# Shaping a helical minibinder for endonuclease YncB

The target is endonuclease YncB, a thermonuclease family protein from Cytophagales: MKKLNLSLLIFFAAIPVLANDDITGKVTTVIDGNTVEILGDDNEKHKVILTGIDCPELTQAFGENAKRHLEKMMLNKKVVVKFKGKDMWGNRLAIVLIKGETDPRIDLLKEGLAWTSERNPDPELENLRIRAQEKRKGLWKEPTPTPPWTYRREQTMMEAKSS

The starting binder has 80 residues: ELTFEELRERFLENAKEFVEAAAKNPDALEYLIEVVDDMERFFKELEEANPDDPEVREFARAMRRDLRYLRRILERIRRR

The three-helix binder meets the target's largely hydrophobic N-terminal stretch (M1 to V17), the segment from K86 to W89, the loop residue R119, and a helix bearing R153 and M157. All structures and mutational effects described here come from computational prediction, not from measurement.

## From the outer surface to target R119

The first mutant carries Y69R, at a position in binder helix 3 that makes no lasting contact with the target. The mutation is predicted to leave binding about as strong as before. Arginine finds no partner either, which probably explains the indifference, and the starting design stays.

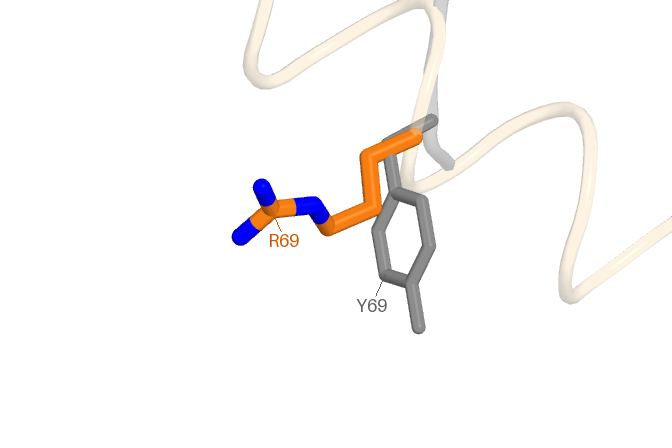
Y69R, with the old side chain gray and the new one orange; target residues, blue in other close-ups, are too distant to appear. Each close-up shows one of several predicted models, with close polar atoms joined by dashes; only those that persist from model to model count as bonds in the text.

Y31E/E34A alters helix 2, where Y31 lies against target A13, I15 and R119, and E34 forms a salt bridge with R119. Predicted affinity goes up, and both mutations are carried forward. E31 takes over the salt bridge and still touches I15, while A34 rests against R119. Position 31 may be the better place from which to pair with this arginine, although neither mutation is tested alone.

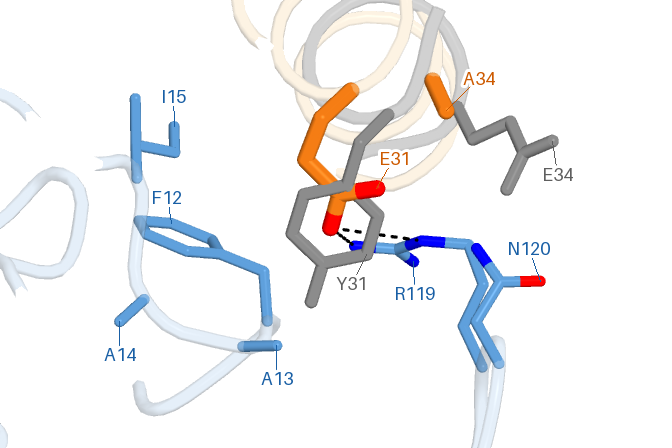
Y31E/E34A beside target A13, I15 and R119.

## The target's N-terminal stretch and its neighbors

A15P/D53N changes a helix 1 alanine with no persistent target contact and a loop aspartate that pairs with target K2. Against the best design so far, this mutant ranks far lower for predicted binding. No reliable bound structure emerges. Proline, which lacks a backbone amide hydrogen, could disrupt the helix, but the lost charge is also a suspect.

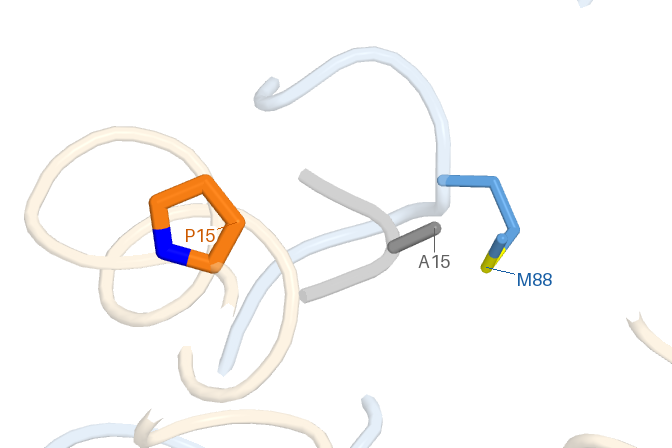
A15P near target M88, with the mutant superimposed on the earlier design's pose.

L7F enlarges a binder leucine nestled among target L4, L9 and W89. The model suggests that this makes the binder less potent. F7 keeps those partners and adds L6, but binder F43 loses target W89 and binder V56 loses target A160. The rigid ring may fit only by displacing other parts of the interface.

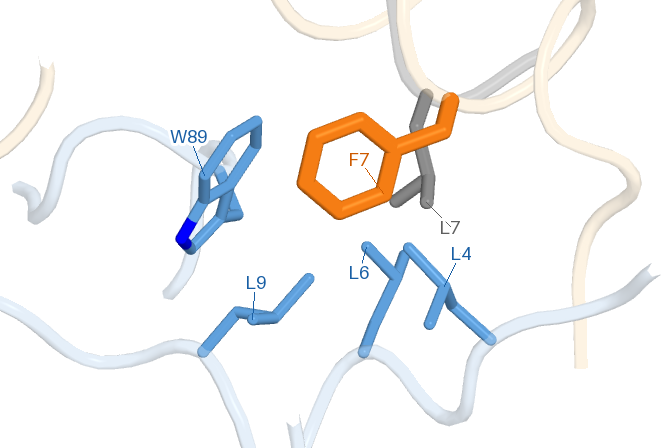
L7F among target L4, L6, L9 and W89.

E31S/E45L replaces two binder glutamates: E31 touches target I15 and pairs with R119, whereas E45 only grazes M157. Computed affinity falls sharply, and the binder can no longer be placed with confidence. Loss of the R119 salt bridge is a plausible cause, since serine is short and neutral, but E45L may contribute.

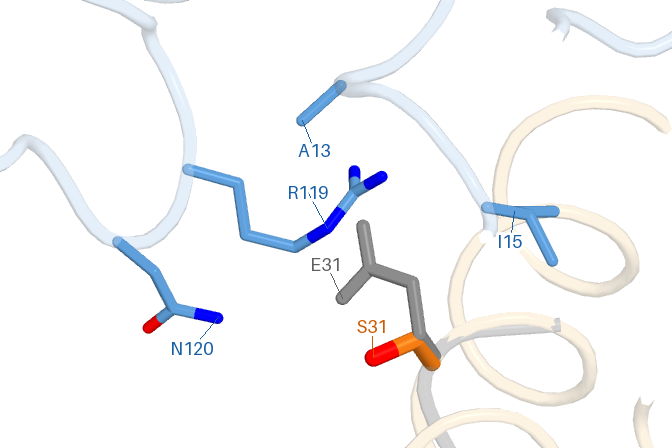
E31S overlaid on the earlier design's pose, near target A13, I15 and R119.

In F4L/N14R, the original F4 lies against target K2 and L4 and shares a backbone hydrogen bond with K2, while N14 hydrogen-bonds to target K86. The mutant ranks far below the best design so far in predicted binding. Its pose is too uncertain to read. Arginine might be repelled by K86, or leucine might cover the target's N-terminus less well.

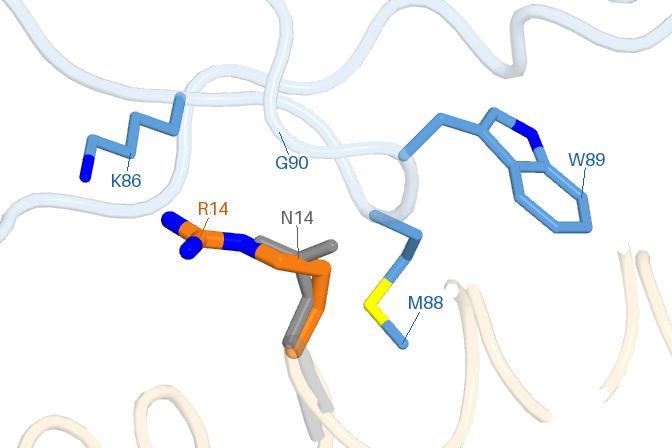
N14R beside target K86, M88, W89 and G90.

D53N/L70Y again removes the charge facing target K2, now together with a helix 3 leucine that brushes target M88. The binder is expected to remain about equally potent, so neither mutation is kept. N53 makes only glancing contact with K2 and A160, and Y70 has no stable partner. The salt bridge thus seems dispensable, which points to proline as the likelier problem in A15P/D53N.

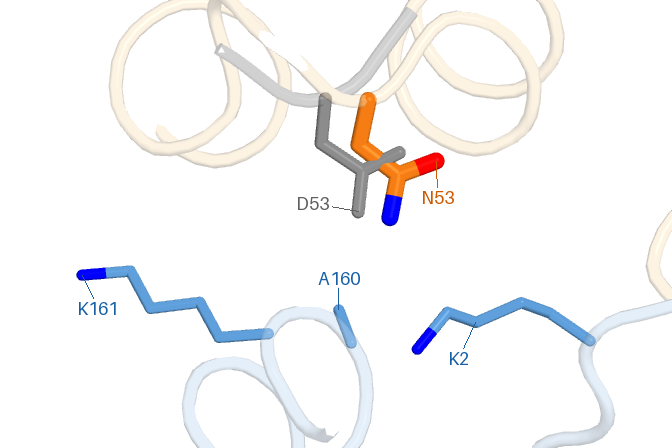
D53N near target K2, A160 and K161.

## The target helix around M157

E1L/F42A changes the binder's first residue, which lies along target K3, L4 and N5, and a helix 2 phenylalanine that touches target F11, R153, T156 and M157. Modelled affinity goes down. L1 retains the same neighbors, but A42 reaches none. Binder L46 also loses M157, and binder F4 loses its backbone bond to K2. Removing the ring that spans two target segments is the likelier cause.

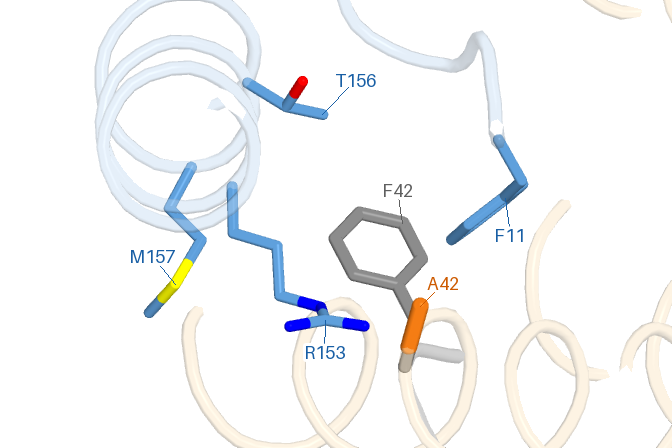
F42A facing target F11, R153, T156 and M157.

R10Q/F42H puts a different ring at that position and replaces binder R10, which rests on target L6 and W89. Compared with the best design so far, it ranks lower for predicted binding. Q10 hydrogen-bonds to the W89 backbone but gives up the packing, and H42 keeps the ring's contacts except M157. Both substitutions tried at position 42 are consistent with a need for a large nonpolar group, though neither is isolated.

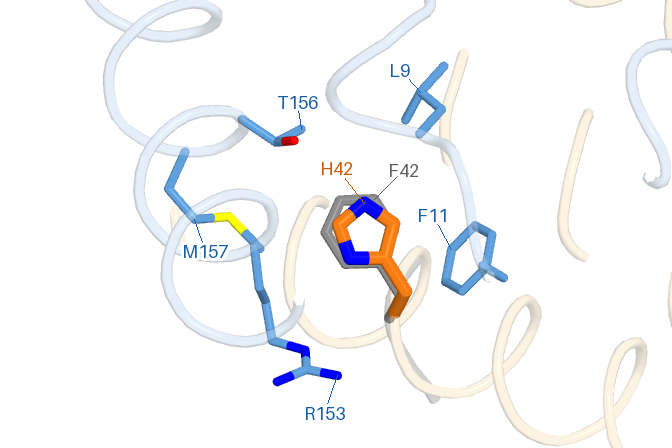
F42H amid target L9, F11, R153, T156 and M157.

R10Y/L46P exchanges the same arginine, along with a binder leucine that contacts target M157. The pair is predicted to make the binder far less potent. There is no dependable complex to inspect. Proline probably distorts helix 2, so little can be concluded about the tyrosine.

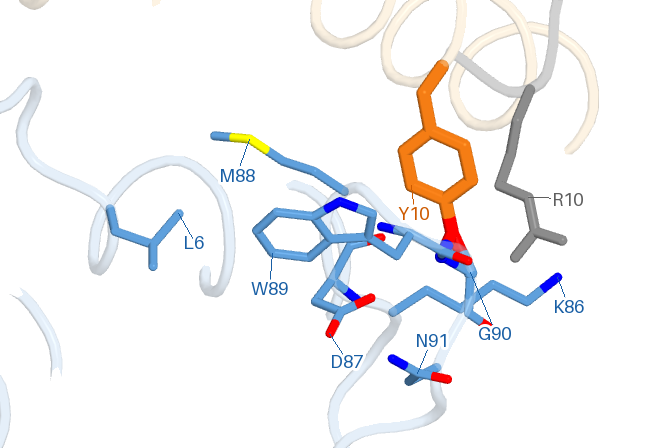
R10Y near target L6 and the segment from K86 to N91.

A49R/N50L lies at the end of helix 2, where A49 has no steady partner and N50 scarcely reaches target K161. Predicted affinity rises, and both mutations are retained. R49 forms a salt bridge with target E154 and lies against M157, while L50 meets A160 and K161. Charge pairing and added nonpolar contact appear to extend the interface, despite binder E45 now sitting near the like-charged E154.

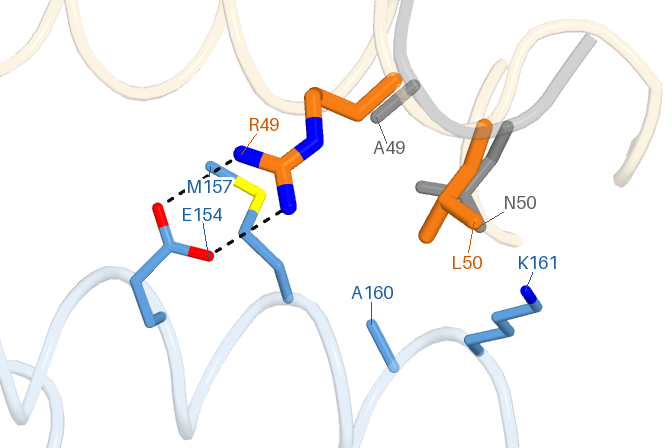
A49R/N50L alongside target E154, M157, A160 and K161.

L46M, made on this new background, changes only the leucine that touches target M157. It ranks above the best design so far for computed binding and is adopted. M46 has the same partner, and binder E45 is no longer close to target E154. Flexible, helix-compatible methionine may settle more comfortably against M157, but the contacts offer no firm explanation.

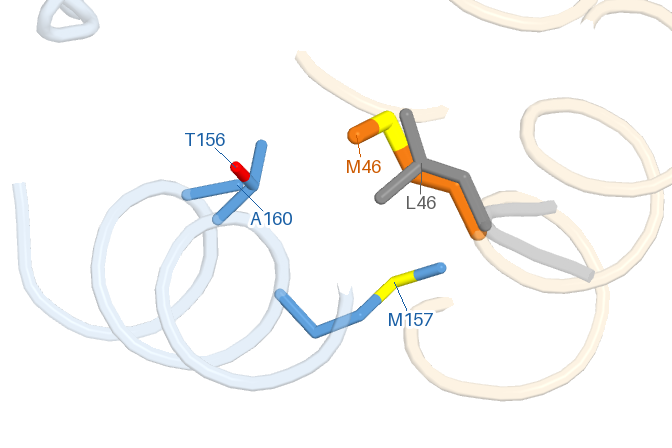
L46M beside target T156, M157 and A160.

## Around target M88 and W89

F11I/F43I removes two binder rings: F11 sits against target M88 and W89, and F43 skims W89. The model indicates a much less potent binder. I11 retains only W89, and I43 has no lasting contact. Binder L32 also loses target I15 and M88, and binder M39 loses the target's own F11. These wider losses suggest that one or both rings support the surrounding hydrophobic surface.

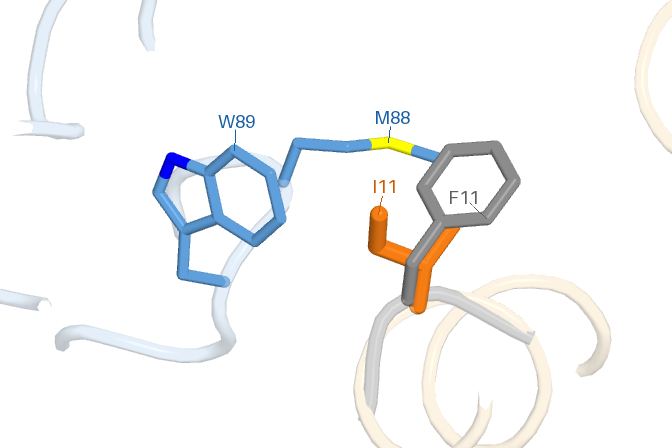
Binder F11I next to target M88 and W89.

L7I/F18L revisits the leucine among target L4, L9 and W89, and shrinks a binder phenylalanine that touches target I15, V17, K86, D87 and M88. Computed affinity increases, and both mutations go forward. I7 adds target L6, while L18 keeps just I15 and M88. New packing also appears between binder N14, E17 and V35 and target W89, K86 and F11, respectively. The helices may seat better with these aliphatic side chains. Reaching L6 is unlikely to be sufficient, since L7F does so too.

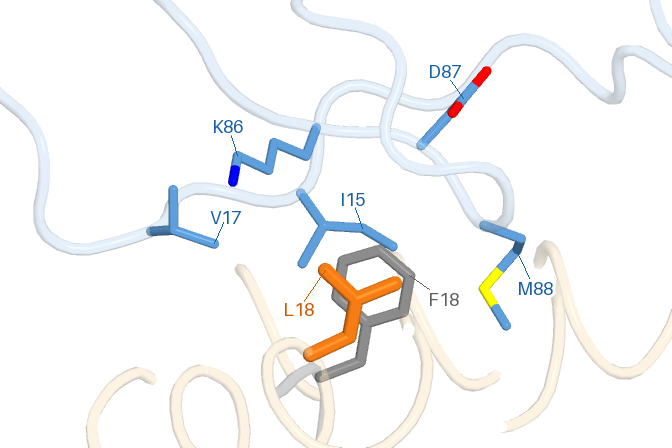
F18L with target I15, V17, K86, D87 and M88.

L32R introduces a charge where a binder leucine contacts target I15 and M88. Its predicted binding ranks below that of the best design so far. R32 instead touches target P16 and hydrogen-bonds to the A14 backbone, while binder A28 loses P16. The new bond apparently does not repay the lost hydrophobic packing.

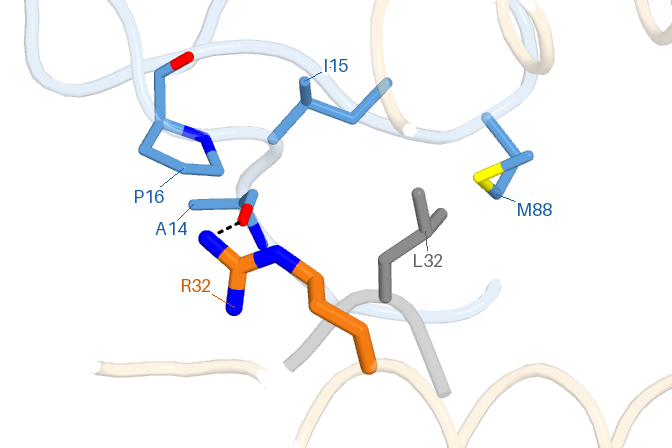
L32R among target A14, I15, P16 and M88.

N14H/E55D changes two binder residues that each touch a target residue and hydrogen-bond to its backbone: W89 for N14, and K2 for E55. The mutant is predicted to be about equally potent and is not adopted. H14 preserves its bond and adds contact with G90, whereas the shorter D55 still touches K2 but loses its bond. The two effects may be small, or they may cancel.

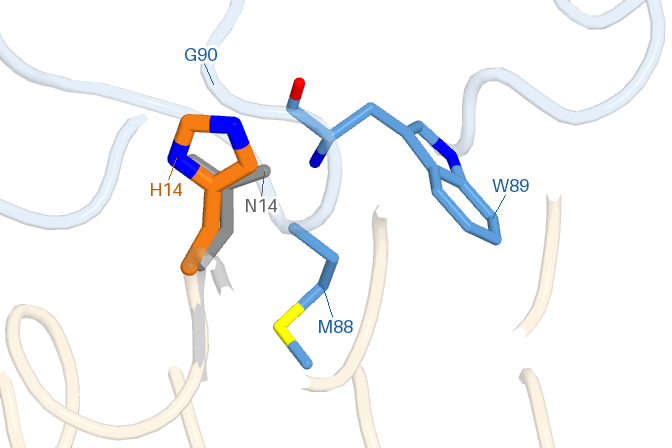
N14H beside target M88, W89 and G90.

## The interface as a whole

The best design overall carries L7I/F18L/Y31E/E34A/L46M/A49R/N50L: ELTFEEIRERFLENAKELVEAAAKNPDALEELIAVVDDMERFFKEMEERLPDDPEVREFARAMRRDLRYLRRILERIRRR

It ranks far above the starting design for predicted binding, and its interface is modelled with confidence.

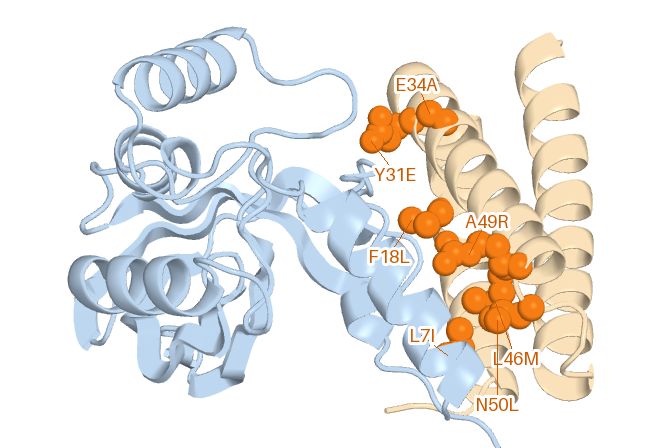
The final complex, with the target pale blue, the binder pale orange and side chains that differ from the start shown as orange spheres.

The predictions favor a continuous hydrophobic face against target M88, W89 and the N-terminal stretch, supplied by binder I7, F11, L18, L32, V35 and M39. Shape seems to matter more than bulk: the preferred combination has aliphatic side chains at 7, 18 and 32, and phenylalanines at 11, 42 and 43. Binder F42, M46 and L50 continue the nonpolar surface along the target helix around M157. Many of these preferences rest on paired mutations and remain tentative individually.

Around that face, the predictions favor complementary charges, with binder E31 and D38 at target R119, E17 at K86, and R49 at E154. A small residue suits position 34 alongside E31, and position 14 accommodates asparagine or histidine bonded to the W89 backbone. The charge at 53 and the side chains at 69 and 70 appear to matter little. The changes to avoid, by these predictions, are prolines within the helices, phenylalanine at 7, arginine at 32, and combinations that remove the acid at 31 or the phenylalanines at 4, 11, 42 or 43.